# A nanobody interface on cyanobacterial DnaB

A leucine in a surface loop marks this site on the helicase DnaB from Cyanobacteriota. On one side of it lies an alanine-rich helix, and on the other are helices that mix nonpolar and charged side chains. The binder is a nanobody of 117 residues. All structures and effects on binding described here are inferred by computation, and none has been observed experimentally.

Target sequence: MQKRFGVHGPQPRLAQLLTEGLDQLEPLRSHTLTRLEELRPVILSESLRRRVNPMLVAAVLFDEMQHAKPGESHPIAAHSGLFSTLGPAQLGLGEMVHQGLLPADATPEQLEAARDALLDPEQNVTLLVGKFERLQKELELTTPLPPIASRSPHEAKALATLAYLHNGKLDYPARVLRYMQDPELHALLYGNRRKQLPPLI

Starting nanobody: EVQLVESGGGLVQPGGSLRLSCAASGGGIILLKLGWFRQAPGKEREFVAAIDRLKRTTAYADSVKGRFTISADNSKNTAYLQMNSLKPEDTAVYYCAKIRGSTPTDWGQGTLVTVSS

The predicted pose of the binder on its target:
Amino acid sequence: MQKRFGVHGPQPRLAQLLTEGLDQLEPLRSHTLTRLEELRPVILSESLRRRVNPMLVAAVLFDEMQHAKPGESHPIAAHSGLFSTLGPAQLGLGEMVHQGLLPADATPEQLEAARDALLDPEQNVTLLVGKFERLQKELELTTPLPPIASRSPHEAKALATLAYLHNGKLDYPARVLRYMQDPELHALLYGNRRKQLPPLI
Amino acid sequence: EVQLVESGGGLVQPGGSLRLSCAASGGGIILLKLGWFRQAPGKEREFVAAIDRLKRTTAYADSVKGRFTISADNSKNTAYLQMNSLKPEDTAVYYCAKIRGSTPTDWGQGTLVTVSS
């Protein structure tokens, strides 16, 4: 019978070895996981409050930070206009307009302040969660809230749709869903961390 | 660096209304989270209301719930405090402040509100 769509449990080891890339480089991966751990409180609190899957948020952040271009987060380069997206989630000024935070005819001062907000990691993550909440509402999508990625093809398609709408690249949804299956990423969010977090469900 | 400028204070009779404004100056700003605080003569500064534009949440002190409304106007980069059904005990200097986490920073100069017959 057909396998469930989306992430549910670990991928086969051979398939993981065949898809290795920058996300497997130990110094980059370790640095990214450290940054994600610092963001864990905002990821969990905002995702649960706004009914967005925390693993989707973490997987998107992981991928975007692993594939960030050199210098993207430097303030001088960010304010130069060289990059259309900013911060750990790689969000654009357009998303701030969509969320009603930035007027469409923003002044240069408002644009500079908006770029500063996008560069703030916690505000950037909060905006990412707001993006997924907005998209879920506008498209009437229902995504799973448990610590796992999906329990059905319908839920997997919703997660893949949100991932696609964030980045627009054809291989992105599959990559994000694969990261949602990553045991280390899952443990970072939901692991037994000194008895301070209940199970997400 | 951001400077916040309050306006709209004044003298009003009990039961009246005022609308306070908090606007940025000195540079462009996105007012993502800010609050109103007040300080009556001889008293400590107390929380009144807060808005988090990013999270789309608001909070109010119990003493003003149902009478005061905090809002923001994206096109004007300005936050407002609508104060209705004013009482003499609302008399204070009202301050706007940027909030980081739960800690107010970057205060304005204040605007005086006097509720007196």

Residues are numbered sequentially along each chain, without an antibody numbering scheme. The loop leucine is the target's Leu101, and the nanobody meets it with Leu32 in CDR1 and Asn74 in the framework. Each round mutates the best design so far, called the parent, and is compared with it. Mutations always refer to the binder.

## The Leu101 loop and its flanking helices

Round 1 makes I29T and I30L in CDR1. Ile29 only grazes the target's Gln110 and Ala113, while Ile30 rests against Leu102, Ala113 and Ala114. The variant outperforms the start in silico and becomes the parent. Thr29 remains peripheral, but Leu30 adds Gln110 to its contacts, and the binder's Arg53 now lies against Leu101. Leucine branches farther from the backbone than isoleucine and may fit this nonpolar patch better, although the two mutations are not tested separately.

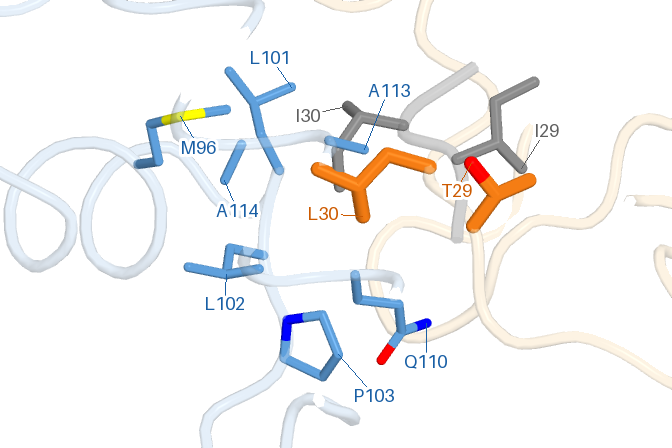
I30L and I29T near Leu102, Gln110, Ala113 and Ala114, with old side chains in gray, new ones in orange and target residues in blue. The close-ups each come from a single predicted structure, whose polar contacts are dashed; some don't hold up in repeat predictions, and the text doesn't count them.

Round 2 combines T29S, R53I and T57A. Thr29 sits at the edge of the target's Gln110 and Ala113, Arg53 hydrogen-bonds to the Gly100 backbone and leans on Leu101, and Thr57 brushes Arg49. The set is predicted to be highly damaging. No reliable bound arrangement emerges, so the cause is uncertain. Isoleucine cannot make the arginine's side-chain hydrogen bonds, but its branched shape or either accompanying mutation could be responsible.

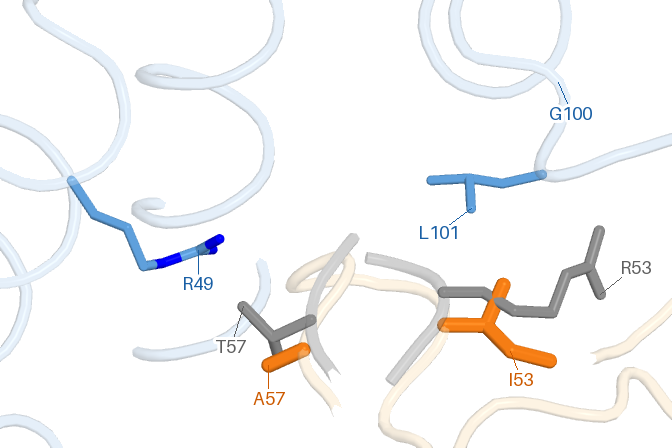
R53I and T57A with the target's Arg49, Gly100 and Leu101.

Round 3 pairs L30V with K55G. Leu30 covers the target's patch of Leu102, Gln110, Ala113 and Ala114. Lys55, in CDR2, lies along Glu46, forms a salt bridge with it and makes a backbone hydrogen bond to Arg49. This variant is expected to be a much weaker binder, and the model cannot place it with confidence. Shortening both side chains plausibly removes support from both loops at once.

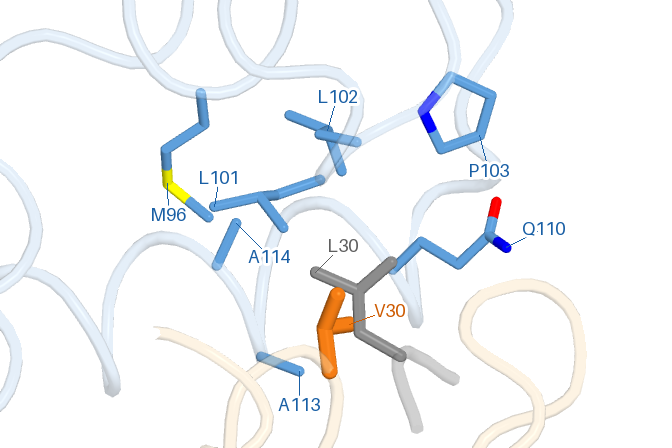
L30V beside the target's Leu102, Gln110, Ala113 and Ala114.

In round 4, L30S and K55Y replace the same leucine on the Leu102 patch and the same lysine at Glu46. The pair is expected to hurt severely. Again no dependable complex is found. Serine offers little nonpolar surface and tyrosine has no positive charge, and either could explain the loss.

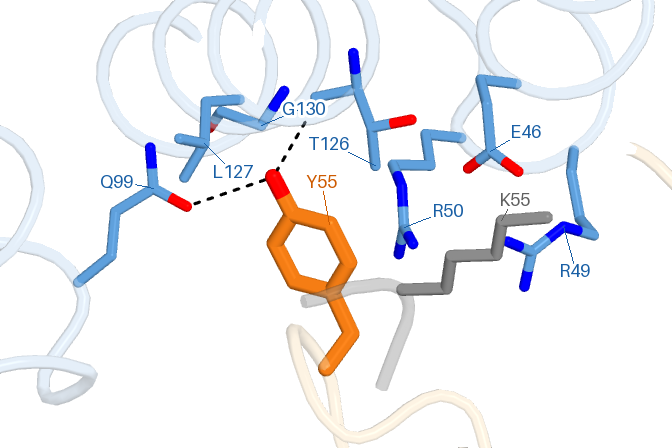
K55Y among the target's Glu46, Arg49, Arg50 and Thr126.

Round 5 introduces L34V, R53S and R100K. Of the old residues, only Arg53 makes steady contact with the target, at Gly100 and Leu101. The combination is predicted to be advantageous, and all three mutations are carried forward. Val34 and Lys100 still have no lasting contact. Ser53 gives up the hydrogen bond and merely skims Leu101, while the binder's Asn74 settles back against that leucine. A small residue may leave the framework room to approach, though indirect effects of the other mutations cannot be excluded.

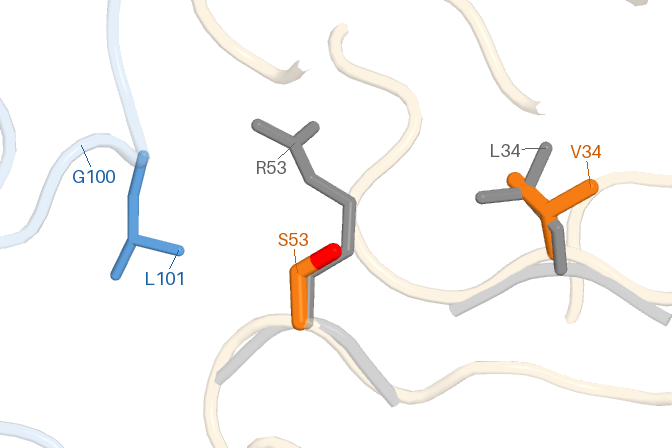
R53S and L34V, with the target's Gly100 and Leu101.

## The CDR1 face, from Thr107 to Leu101

Round 6 tests G27K and L30I. The backbone of Gly27 hydrogen-bonds to the target's Thr107, and Leu30 spans Leu102 and the alanine-rich helix. The design underperforms the parent in silico. Lys27 loses the Thr107 bond and makes only a glancing contact with Glu109. Ile30 keeps the helix but leaves Leu102, and although the binder's Leu54 gains Thr126, this seems not to compensate. Glycine may permit a backbone shape that lysine disfavors.

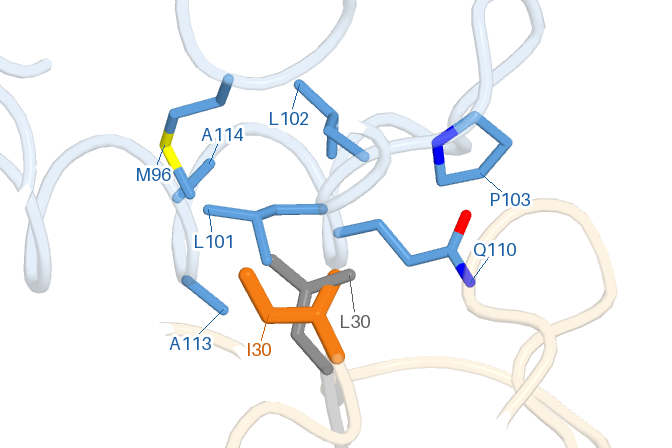
L30I with the target's Leu102, Gln110, Ala113 and Ala114.

Round 7 brings G28A, L32V and S53G. Gly28 lies lightly along the target's Thr107, Glu109 and Gln110, Leu32 presses on Leu101, and Ser53 skims it. A large drop in binding is predicted. The nanobody shifts, leaving Ala28 just touching Ala113, Val32 just touching Gln123 and Gly53 still at the fringe of Leu101. The binder's Gly27 loses Thr107, and Leu30 loses Leu102 and Gln110. Valine may be too short to hold Leu101, but any of the mutations could have moved the loop.

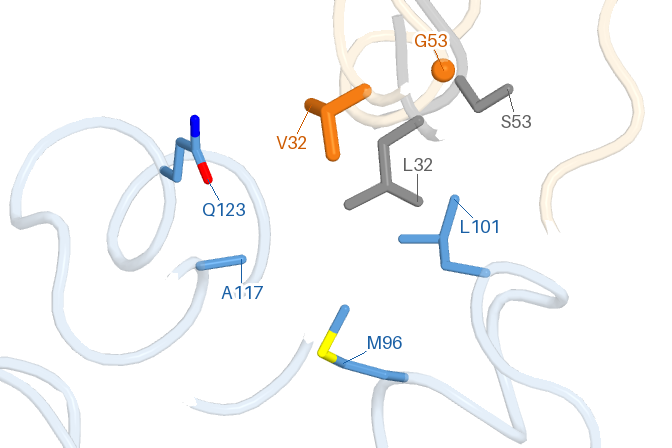
L32V and S53G near the target's Met96, Leu101, Ala117 and Gln123.

Round 8 applies L30F, L54I and K55Q. Leu30 occupies the Leu102 patch and Lys55 pairs with the target's Glu46, while Leu54 contacts Gln123 and Leu127 and bonds through its backbone to Arg50. The variant underperforms badly in silico. Phe30 reaches Leu101 and Pro103 but leaves Ala114, and Ile54 adds Thr126. Gln55 exchanges the salt bridge for a neutral hydrogen bond and adds a backbone bond to Arg50, while the binder's Arg56 loses its bond to the Gln99 backbone. The ring may be too bulky or the lost charge may matter, as the added contacts bring no net benefit.

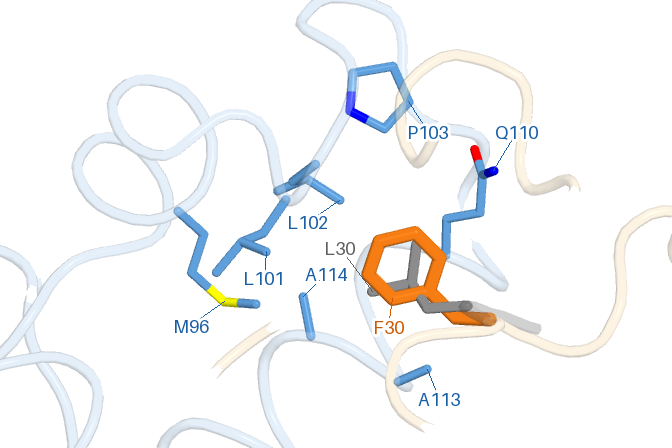
L30F against the target's Leu101, Leu102, Pro103, Gln110 and Ala113.

Round 9 changes the lightly engaged Gly28, together with Leu32 on the target's Leu101, through G28I and L32E. The result is expected to be a far weaker binder. Neither new residue holds a steady contact. The binder's Leu31 picks up Met96, but Gly27 releases Thr107, and Leu30 comes away from Gln110 and Ala114. A carboxylate is a poor partner for leucine, and a bulky branch at position 28 may distort CDR1.

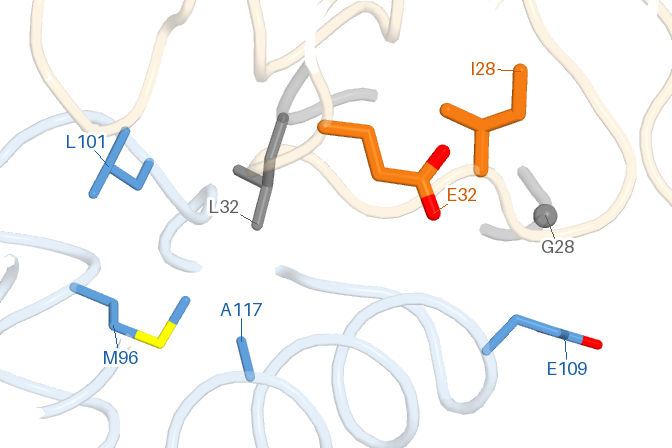
L32E and G28I with the target's Met96, Leu101, Glu109 and Ala117.

## The Gln123 helix and neighboring surfaces

Round 10 trims CDR2 with S53G and L54V. Ser53 lies at the margin of the target's Leu101, and Leu54 contacts Gln123, Leu127 and Arg50. The trimming is expected to hurt. Gly53 remains marginal, while Val54 keeps Arg50 and Leu127 but trades Gln123 for Thr126. In the binder, Leu32 gains Met96, and Asn74 swaps its Leu101 contact for a hydrogen bond to the Gly100 backbone. Valine probably covers too little of the helix, though glycine may also loosen the loop.

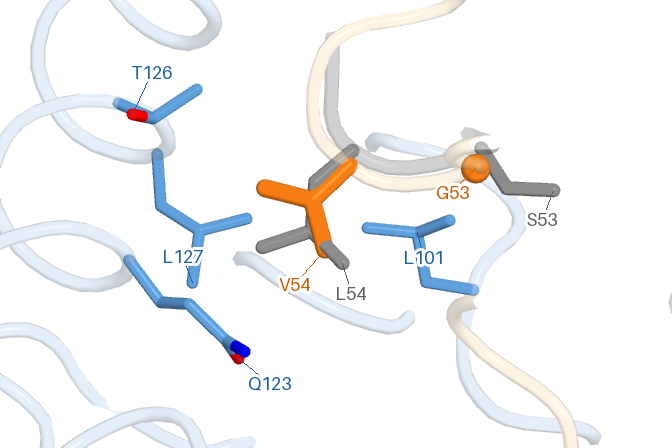
L54V and S53G with the target's Leu101, Gln123, Thr126 and Leu127.

Round 11 makes G27L, L30I and L32Y, replacing the residues that meet the target's Thr107, the Leu102 patch and Leu101, respectively. Together they are predicted to be strongly damaging. Tyr32 contacts Met96, Leu101 and Ala117 and hydrogen-bonds to the Leu101 backbone. However, Leu27 loses Thr107 and scarcely reaches Glu112, and Ile30 retains only Gln110 and Ala113. As in round 6, changing positions 27 and 30 coincides with lost anchoring, so the tyrosine's own effect is unresolved.

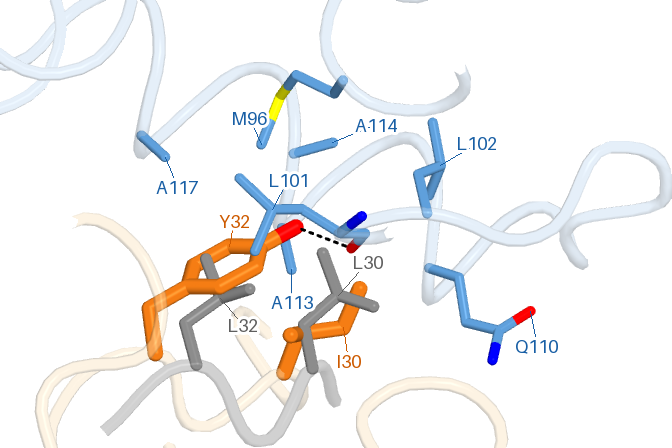
L30I and L32Y near the target's Met96, Leu101, Leu102, Ala113 and Ala117.

Round 12 substitutes three leucines with L30Q, L32K and L54P. In the parent they sit on the target's Leu102 patch, on Leu101, and on Gln123 and Leu127. The variant falls far below the parent in silico and has no convincing docked position. Polar and charged groups probably suit the nonpolar surfaces poorly, and proline constrains the backbone near Arg50.

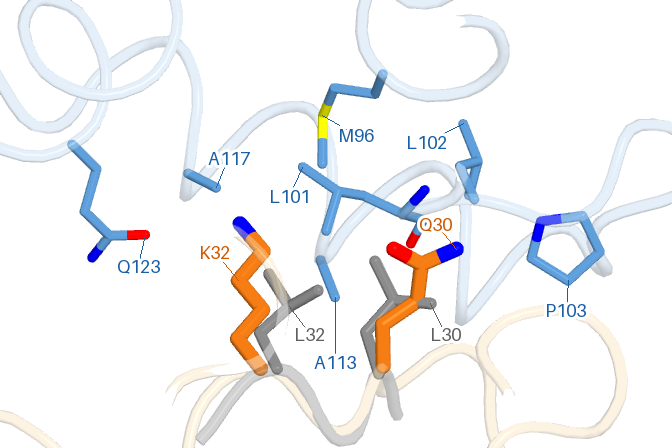
L30Q and L32K, laid onto the parent's pose, near the target's Leu101, Leu102 and Ala113.

Round 13 joins G28Q to L30S and K55Y. Gly28 grazes the target around Glu109, Leu30 covers the Leu102 patch, and Lys55 pairs with Glu46. A much weaker binder is expected, and its placement is unreliable. This echoes round 4, suggesting that neither the glutamine nor the updated parent makes up for losing the leucine and lysine.

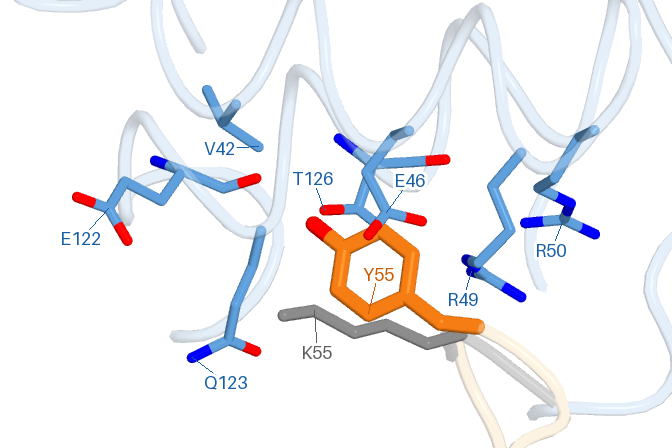
K55Y, laid onto the parent's pose, near the target's Glu46, Arg49, Arg50 and Thr126.

Round 14 comprises L30P, L54I and T57N. Leu30 lies on the target's Leu102 patch, Leu54 on Gln123 and Leu127, and Thr57 against Arg49. These mutations are expected to hurt greatly. Pro30 keeps only Gln110 and Ala113, Ile54 again adds Thr126, and Asn57 largely withdraws from Arg49. Elsewhere in the binder, Thr29 gains Ala113, Lys55 bonds to Arg50, and Arg56 trades Gln99 for a salt bridge to Glu133, but Gly27 loses Thr107. Disruption of CDR1 by proline is a plausible cause.

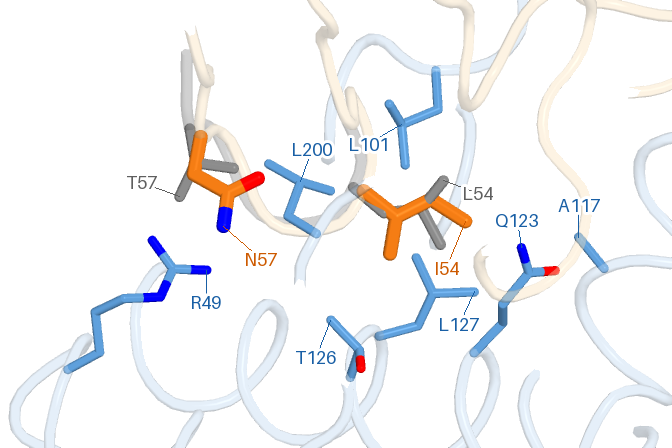
L54I and T57N with the target's Arg49, Gln123, Thr126 and Leu127.

Round 15 combines G28S, L54I and R56K. Gly28 brushes the target's Thr107, Glu109 and Gln110, and Leu54 contacts Gln123, Leu127 and Arg50. Arg56 hydrogen-bonds to the Gln99 backbone but sits near the like charge of Arg50. The variant outperforms the parent in silico and is retained. Ser28 just touches Glu109, Ile54 adds Thr126 while keeping the leucine's contacts, and the binder's Leu30 gains Pro103. Lys56 only grazes Arg49 and Arg50. Broader packing and eased repulsion may both contribute. L54I also appears in rounds 8 and 14, so any benefit from it appears to depend on the accompanying residues.

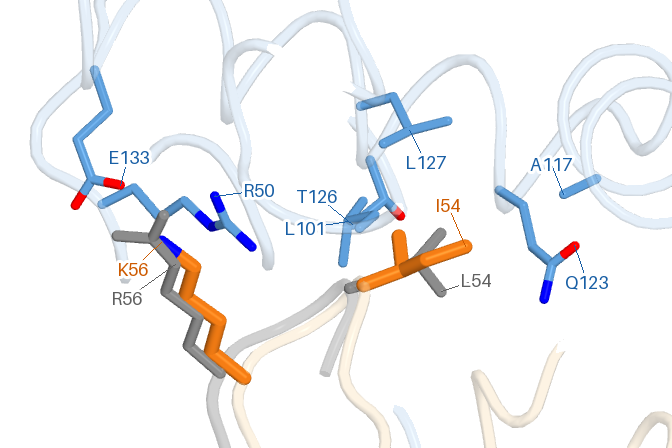
L54I and R56K with the target's Arg50, Gln123, Thr126 and Leu127.

## The interface as a whole

The best design is that of round 15, carrying G28S, I29T, I30L, L34V, R53S, L54I, R56K and R100K. It is predicted to bind far more strongly than the start, with a confidently modelled interface.

Final sequence: EVQLVESGGGLVQPGGSLRLSCAASGGSTLLLKVGWFRQAPGKEREFVAAIDSIKKTTAYADSVKGRFTISADNSKNTAYLQMNSLKPEDTAVYYCAKIKGSTPTDWGQGTLVTVSS

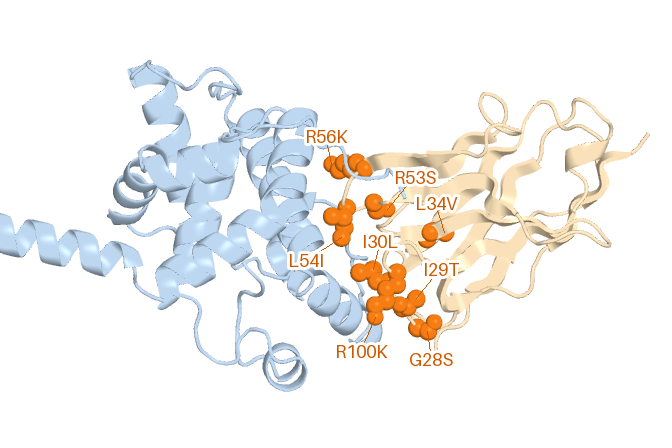
The final complex, with the target in pale blue, the binder in pale orange and side chains that differ from the start as orange spheres.

Because mutations always come in groups, the preferences at single positions are inferences. The predictions favor medium-sized aliphatic side chains at the binder's main contacts: Leu30 on the target's Leu102, Pro103, Gln110 and Ala114, Leu32 on Leu101, and Ile54 across Gln123, Thr126 and Leu127. A small serine at position 53 accompanies the packing of Asn74 on Leu101.

Backbone hydrogen bonds frame this core, from the binder's Gly27 to Thr107, Thr29 to Gln110, Ile54 to Arg50, and Lys55 to Arg49 and Arg50. Lysine is favored at position 55, although in the final model it lies against Thr126 and the earlier Glu46 salt bridge is no longer seen. The predictions argue against replacing Gly27, placing bulk at position 28, shortening the aliphatic contacts, or putting polar, charged, aromatic or proline residues in their place.